Scientist: The target is ribose-5-phosphate isomerase: MIYIASDHGGFELKEKIIGFLEHKGILVSNKGPFTYDLNDDYPDYVAPVISKMREDPGSKAIFLCRNGVGVSVLANKFKGIRAALSWNTEHARSSRNDDDSNVLALPSDHLSEEQAFNIVAAWLDTPFSNEERHIRRLEKVKNLEKSAHG

The starting minibinder is: MNLKNLTEEKKKALKIGLEKVKEFDKENEGLLDVFKYFIAKYLDKDDEPIPNQYRITFFTKNKKTGKYYTYRVHLKDEELVQITKGEFSKAFLQ

This is the structural model for those sequences.
Amino acid sequence: MIYIASDHGGFELKEKIIGFLEHKGILVSNKGPFTYDLNDDYPDYVAPVISKMREDPGSKAIFLCRNGVGVSVLANKFKGIRAALSWNTEHARSSRNDDDSNVLALPSDHLSEEQAFNIVAAWLDTPFSNEERHIRRLEKVKNLEKSAHG
Amino acid sequence: MNLKNLTEEKKKALKIGLEKVKEFDKENEGLLDVFKYFIAKYLDKDDEPIPNQYRITFFTKNKKTGKYYTYRVHLKDEELVQITKGEFSKAFLQ
């Protein structure tokens, strides 16, 4: 499953990304907000998605806020989540190829529609490399997660 | 989406959905070039398909202005629940 969520700062771009993916024939699970709410906070939408992802192996999520930092910081607090805050297609592609990112964080204030669509497409279309050096680095990150307490 | 697996229920939902779009935006009736659609069942809180509830998106180009619009249609038991109209750029036709 591909999940998508934001706060009010990412709301409009989120809705456009959903339409873009639907045009490509890609089903996406919208986890809110469903209407613009200036008073909302991204943790209220993002945290439930992360819980769903733990029960859905191989799932991916796209999170949006104004600068993308908040959603990426939050997502990376959870074991097994590899969030990439991406601002161009080459970065998004490399986050998949090298790092097996399962969360894409987007800075809505800093991207045009076209940039966001290109980033999302590149991210979804790029497989993980499965190269030994990439696997080795991810295993070191995973081992540090096991010993980390915060 | 697999076009070969389009059920009779989905075909009927598409027909109803298009009729509702035409009613919703009568001022552009005859001006909309509907060039693509997306249809799926609505999902519940556990991401399970809800029987007889469809989300339909029509991708359109206004023949007069050249602008692109989506019409998102929510049908429940063949009845209209909601339509929303949104403008989209040519960028996601790539």
């Amino acid at each position: 499953m591909i999940y998508i969520a934001s706060d009010h700062g990412g709301f409009e771009l989120k809705e456009k990304i959903i339409g873009f993916l639907e045009h490509k024939g890609i089903l996406v699970s919208n986890k809110g907000p469903f209407t613009y709410d200036l008073n909302d906070d991204y943790p209220d939408y993002v945290a439930p998605v992360i819980s769903k992802m733990r029960e859905d192996p191989g799932s991916k999520a796209i999170f949006l806020c104004r600068n993308g930092v908040g959603v990426s910081v939050l997502a990376n607090k959870f074991k097994g989540i590899r969030a990439a805050l991406s601002w161009n297609t080459e970065h998004a592609r490399s986050s998949r190829n090298d790092d097996d990112s399962n969360v894409l964080a987007l800075p809505s204030d800093h991207l045009s529609e076209e940039q966001a669509f290109n980033i999302v497409a590149a991210w979804l279309d790029t497989p993980f490399s499965n190269e030994e050096r990439h696997i080795r680095r991810l295993e070191k990150v995973k081992n540090l997660e096991k010993s980390a307490h915060g | 989406m697999n076009l070969k697996n389009l059920t009779e229920e989905k075909k009927k939902a598409l027909k109803i959905g298009l009729e509702k779009v035409k009613e919703f935006d009568k001022e552009n009736e005859g001006l909309l070039d509907v060039f693509k659609y997306f249809i799926a069942k609505y999902l519940d809180k556990d991401d399970e398909p809800i029987p007889n509830q469809y989300r339909i998106t029509f991708f359109t180009k206004n023949k007069k202005t050249g602008k692109y619009y989506t019409y998102r249609v929510h049908l429940k038991d063949e009845e209209l629940v909601q339509i929303t109209k949104g403008e989209f750029s040519k960028a996601f036709l790539q």

Colleague: All structures and binding effects here are computed rather than measured, and would need experiments to confirm them.

Scientist: What does F92→P do, in a binder loop?

Colleague: It is predicted to impair binding severely. The binder's F92 rests against target G19, F20, H23 and F117, and its backbone hydrogen-bonds to H23. With proline, no reliable bound arrangement emerges. Proline offers less hydrophobic surface and constrains the backbone, either of which could spoil the fit. The starting design remains the incumbent, our best so far.

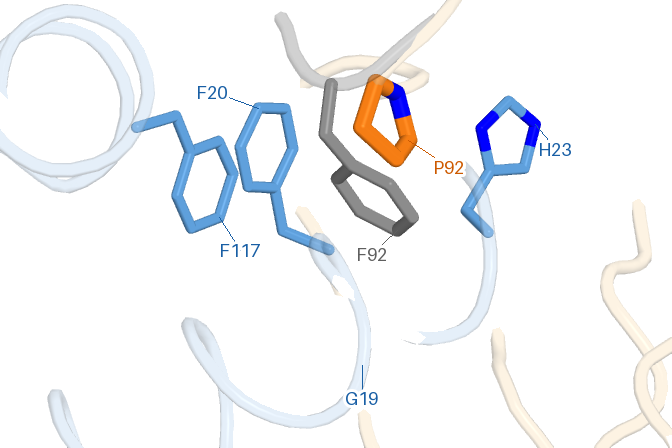
F92→P, with the old side chain in gray, the new one in orange, and target G19, F20, H23 and F117 in blue. These views use one predicted model apiece and draw its polar contacts as dashes; the text goes by what most predictions agree on, which may be fewer bonds.

Scientist: What about S89→K/A91→H, in the same loop?

Colleague: A large predicted loss. In the incumbent, S89 hydrogen-bonds to target E113, and A91 nestles against target E114 and F117. The mutant cannot be placed with confidence. Lysine might seem suited to nearby glutamates, but the larger side chains may crowd this close approach. Neither edit can be blamed alone.

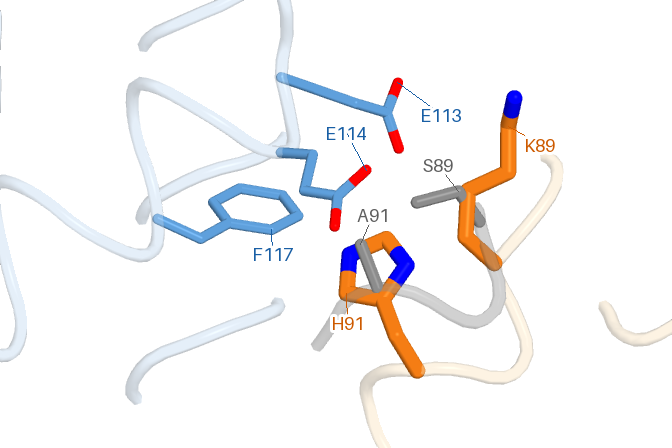
S89→K/A91→H beside target E113, E114 and F117.

Scientist: And the neighbouring loop edit, F88→R?

Colleague: That is predicted to impair binding. The binder's F88 has no consistent target contact, and arginine only grazes target E15 and K16. Their opposite charges may offer arginine little net attraction, though these contacts don't really explain the loss.

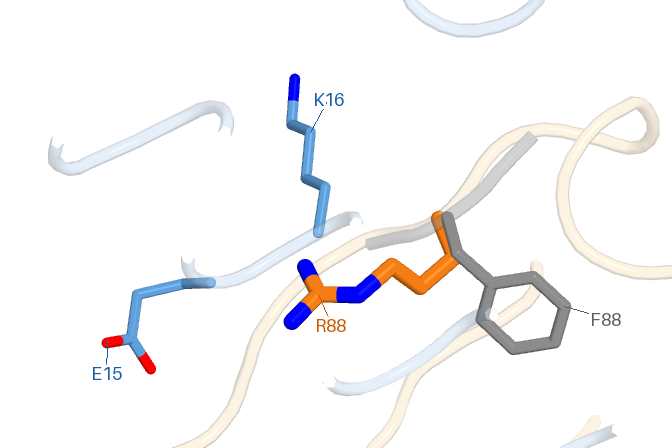
F88→R near target E15 and K16.

Scientist: How does A40→I/R55→N fare, on the binder's first and second strands?

Colleague: The predicted loss is large. A40 only brushes target L27, whereas R55 forms a salt bridge with target E22. Asparagine is short and neutral, so it cannot replace that charge pair, and isoleucine adds bulk. Either might explain why the mutant has no convincing placement.

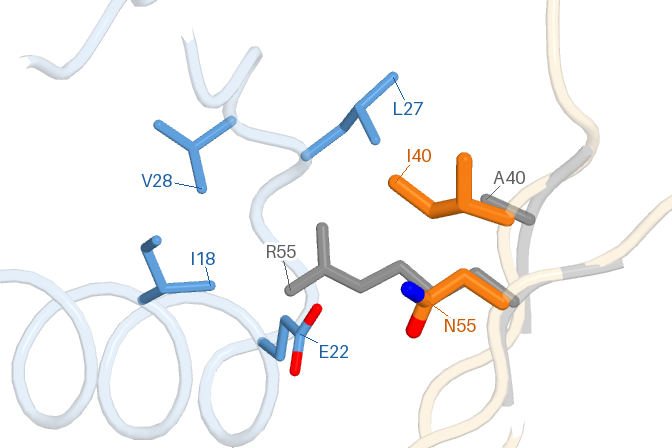
A40→I/R55→N laid onto the incumbent's pose, with target I18, E22, L27 and V28.

Scientist: Back in the loop, what happens with A91→K/F92→L?

Colleague: This pair is predicted to impair binding greatly, leaving the bound geometry uncertain. It alters both the alanine against target E114 and F117 and the ring against target G19, F20, H23 and F117. Lysine may be too long for alanine's place, but this mutant alone cannot separate the edits.

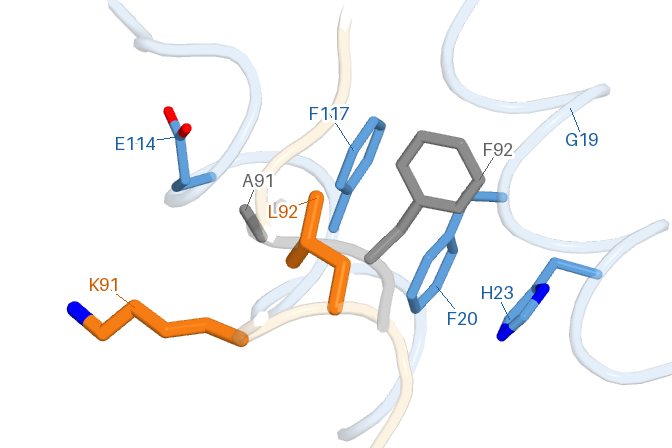
A91→K/F92→L with target G19, F20, H23, E114 and F117.

Scientist: And T57→S/F92→Y, pairing the second strand with that loop?

Colleague: A predicted loss. Serine keeps threonine's hydrogen bond to target E22. Tyrosine still meets target F20 and F117 but gives up G19 and H23, while binder A91 loses touch with target E114. The added hydroxyl may fit this patch poorly, although removing threonine's methyl group could also matter.

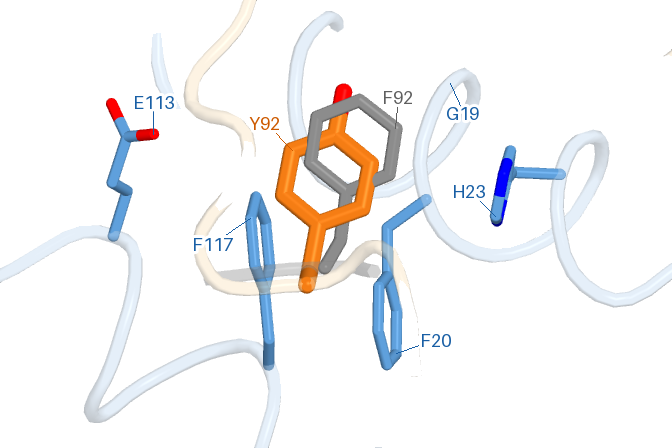
F92→Y among target G19, F20, H23, E113 and F117.

Scientist: What does F92→L do by itself?

Colleague: It is predicted to improve binding, and this mutant becomes the incumbent. Leucine retains the packing against target G19, F20, H23 and F117, without the backbone hydrogen bond to H23. Elsewhere, binder D47 now touches target M1, and binder R55 hydrogen-bonds to the backbone of target V28. A smaller hydrophobic side chain may let the binder settle better. This also points to A91→K as the trouble in the earlier pair.

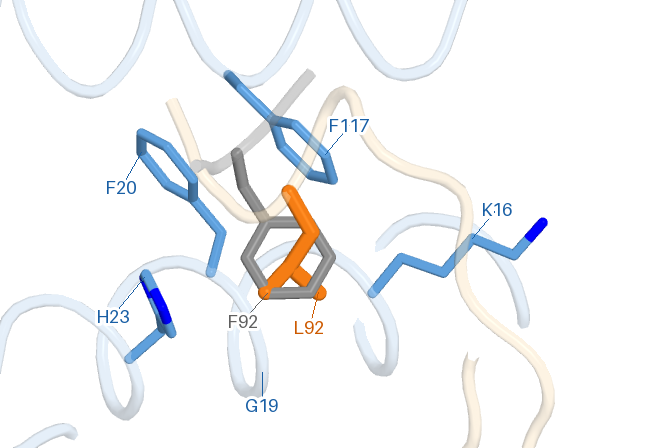
F92→L with target K16, G19, F20, H23 and F117.

Scientist: On that background, how about F38→R/R55→H, on the first two strands?

Colleague: A heavy predicted loss, with no dependable bound structure. The binder's F38 lies across target E22, G25, I26 and L27, while its R55 engages target E22 and the V28 backbone. Arginine puts charge where a ring packed, and histidine is shorter than arginine and mostly neutral. Both edits plausibly contribute.

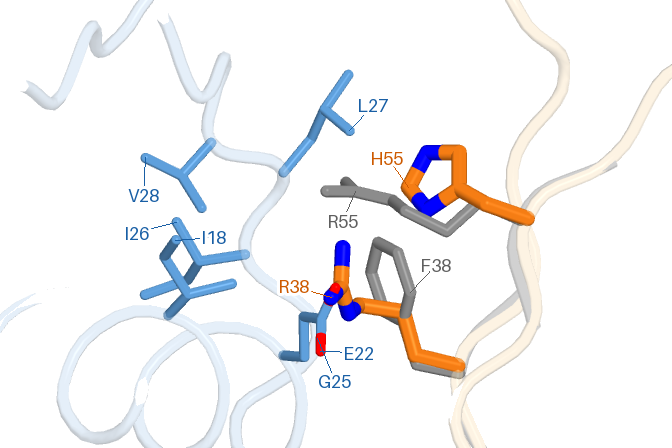
F38→R/R55→H superimposed on the incumbent's pose, with target I18, E22, G25, I26, L27 and V28.

Scientist: What about N5→G/G86→I, in an early loop and the fourth strand?

Colleague: The predicted gain is large, and both edits carry forward. Binder position 5 makes no lasting target contact before or after. Nor does G86, but I86 lies against target E15 and K16, and binder Q82 gains a hydrogen bond to the backbone of target F34. Isoleucine suits strands and can cover the hydrocarbon stems of charged residues. That makes it the likelier contributor, though it isn't tested alone.

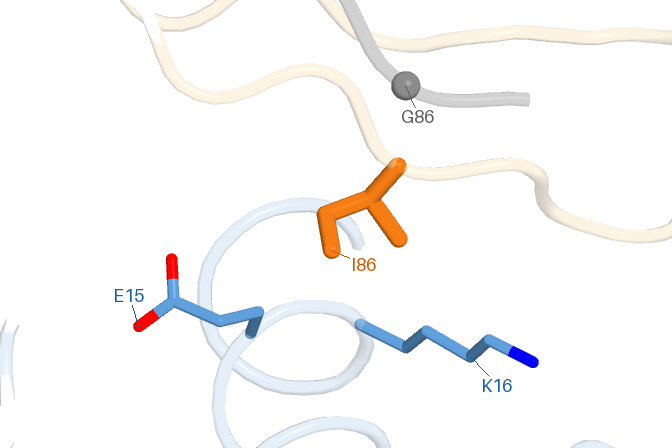
G86→I beside target E15 and K16.

Scientist: And K36→N/R55→Q, on the first and second strands?

Colleague: Predicted binding is essentially unchanged, so the incumbent stays. Asparagine still leans on target H23 but lacks lysine's hydrogen bond to its backbone. Glutamine loses both the salt bridge to target E22 and the bond to V28. The contacts don't explain this tolerance, which cautions against blaming the earlier losses simply on removing R55.

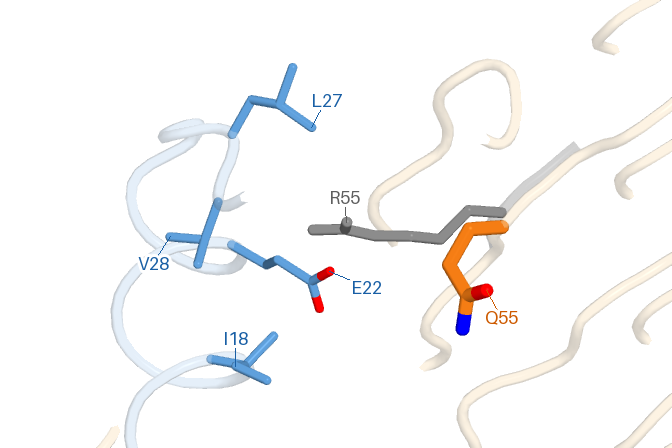
R55→Q with target I18, E22, L27 and V28.

Scientist: How does the loop edit A91→I turn out?

Colleague: It is predicted to impair binding. Alanine touches target E114 and F117, while isoleucine keeps only E114. Binder D47 also loses its hydrogen bond to target S29 and salt bridge to K31, although binder K36 and K45 gain hydrogen bonds to target H23 and K52, respectively. Extra bulk may shift the binder, consistent with the histidine and lysine mutants at this position.

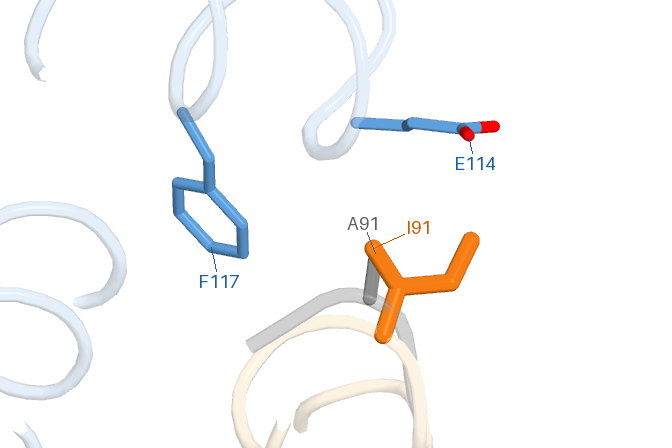
A91→I next to target E114 and F117.

Scientist: What comes of K36→E/Q53→G, again on the first two strands?

Colleague: A predicted gain, making this the incumbent. Lysine hydrogen-bonds to the backbone of target H23; glutamate bonds to its side chain instead and keeps the packing. Binder position 53 has no persistent target contact either way. The backbone of binder L93 also gains a bond to H23, and binder T57 and T84 settle against target E22 and E15, respectively, while binder R72 loses its bond to the E15 backbone. A carboxylate may suit the histidine ring, but the credit belongs to the pair.

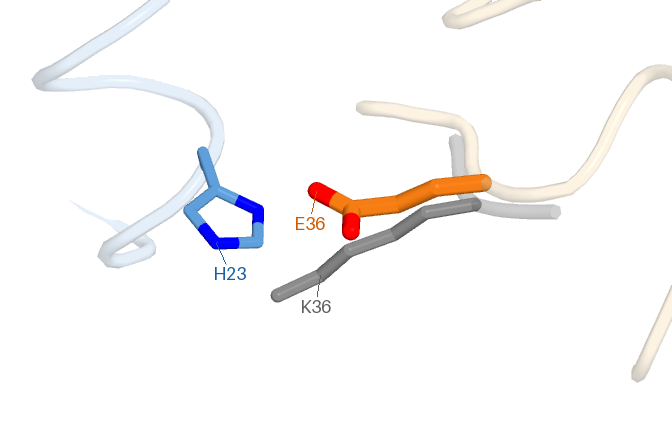
K36→E beside target H23.

Scientist: And A40→K/L93→K, on the first strand and terminal loop?

Colleague: Together they are predicted to impair binding sharply. Binder position 40 only skims target L27 in either form. L93 rests on target H23 and hydrogen-bonds to it through its own backbone, whereas K93 hardly reaches it. Binder F59 and A91 also lose contact with target G19 and E114, respectively. New contacts, including binder F88 against target K16, apparently don't compensate. Uncovering H23 is a plausible cause, though A40→K may contribute.

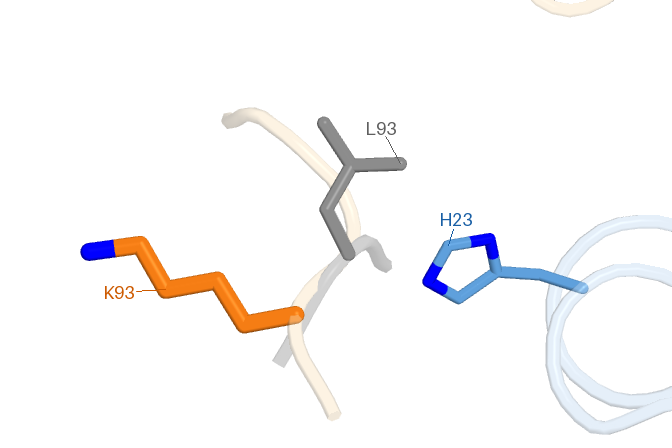
L93→K near target H23.

Scientist: What does F38→Y do on the first strand?

Colleague: It leaves predicted binding about level, and isn't kept. Tyrosine preserves phenylalanine's contacts with target E22 and G25 but drops I26 and L27. An aromatic ring over the first two may be enough.

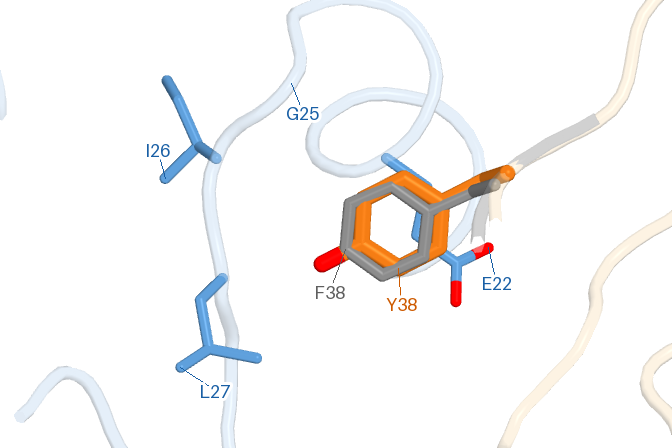
F38→Y with target E22, G25, I26 and L27.

Scientist: And L92→I, in the loop?

Colleague: That brings a predicted loss. Isoleucine keeps leucine's contacts with target G19, F20 and F117 but misses H23. The two are equal in size and branch differently, so shape appears to matter beyond hydrophobicity.

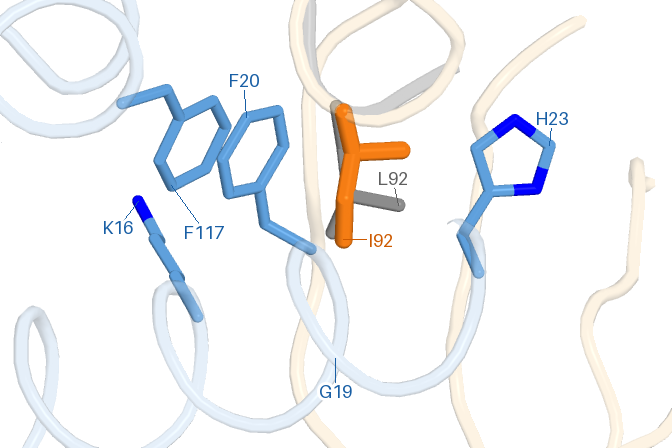
L92→I among target K16, G19, F20, H23 and F117.

Scientist: Which design is best overall?

Colleague: The incumbent carrying N5→G/K36→E/Q53→G/G86→I/F92→L, a large predicted gain over the start, with a confidently modelled interface.

Its sequence is: MNLKGLTEEKKKALKIGLEKVKEFDKENEGLLDVFEYFIAKYLDKDDEPIPNGYRITFFTKNKKTGKYYTYRVHLKDEELVQITKIEFSKALLQ

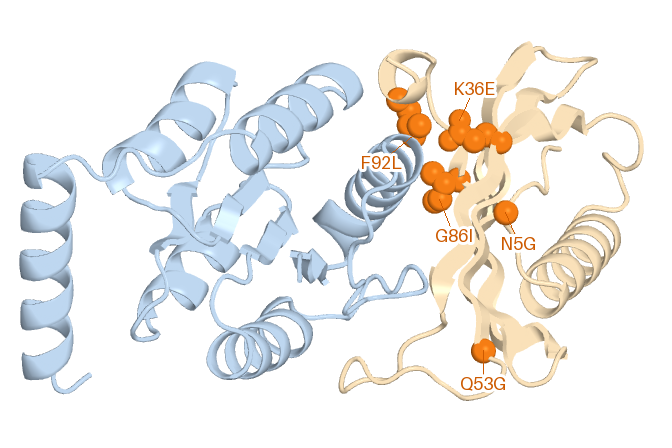
The final complex, with the target pale blue, the binder pale orange, and side chains that differ from the start as orange spheres.

Scientist: So what does this target want from a binder?

Colleague: The predictions favor a closely fitted, nonpolar loop against target G19, F20, H23 and F117: a small alanine at binder position 91, and leucines at 92 and 93. On the binder's strands, they favor an aromatic ring at 38 and, judging from paired edits, isoleucine at 86 over target E15 and K16, and glutamate at 36 beside target H23.

Polar contacts surround this packing. Binder T57 and S89 hydrogen-bond to target E22 and E113, respectively. Binder R55 also pairs with E22, although glutamine is tolerated alongside K36→N. In the model, binder F59 covers target G19, E22 and H23, binder R72 pairs with target E15 and E22, and binder D47 with target K31 and K52, but no mutant tests those three.

The predictions argue against bulk at 91, proline or isoleucine at 92, and arginine at 88. With less certainty, because each comes with another edit, they also disfavor tyrosine at 92 and positive charge at 38, 40, 89 or 93.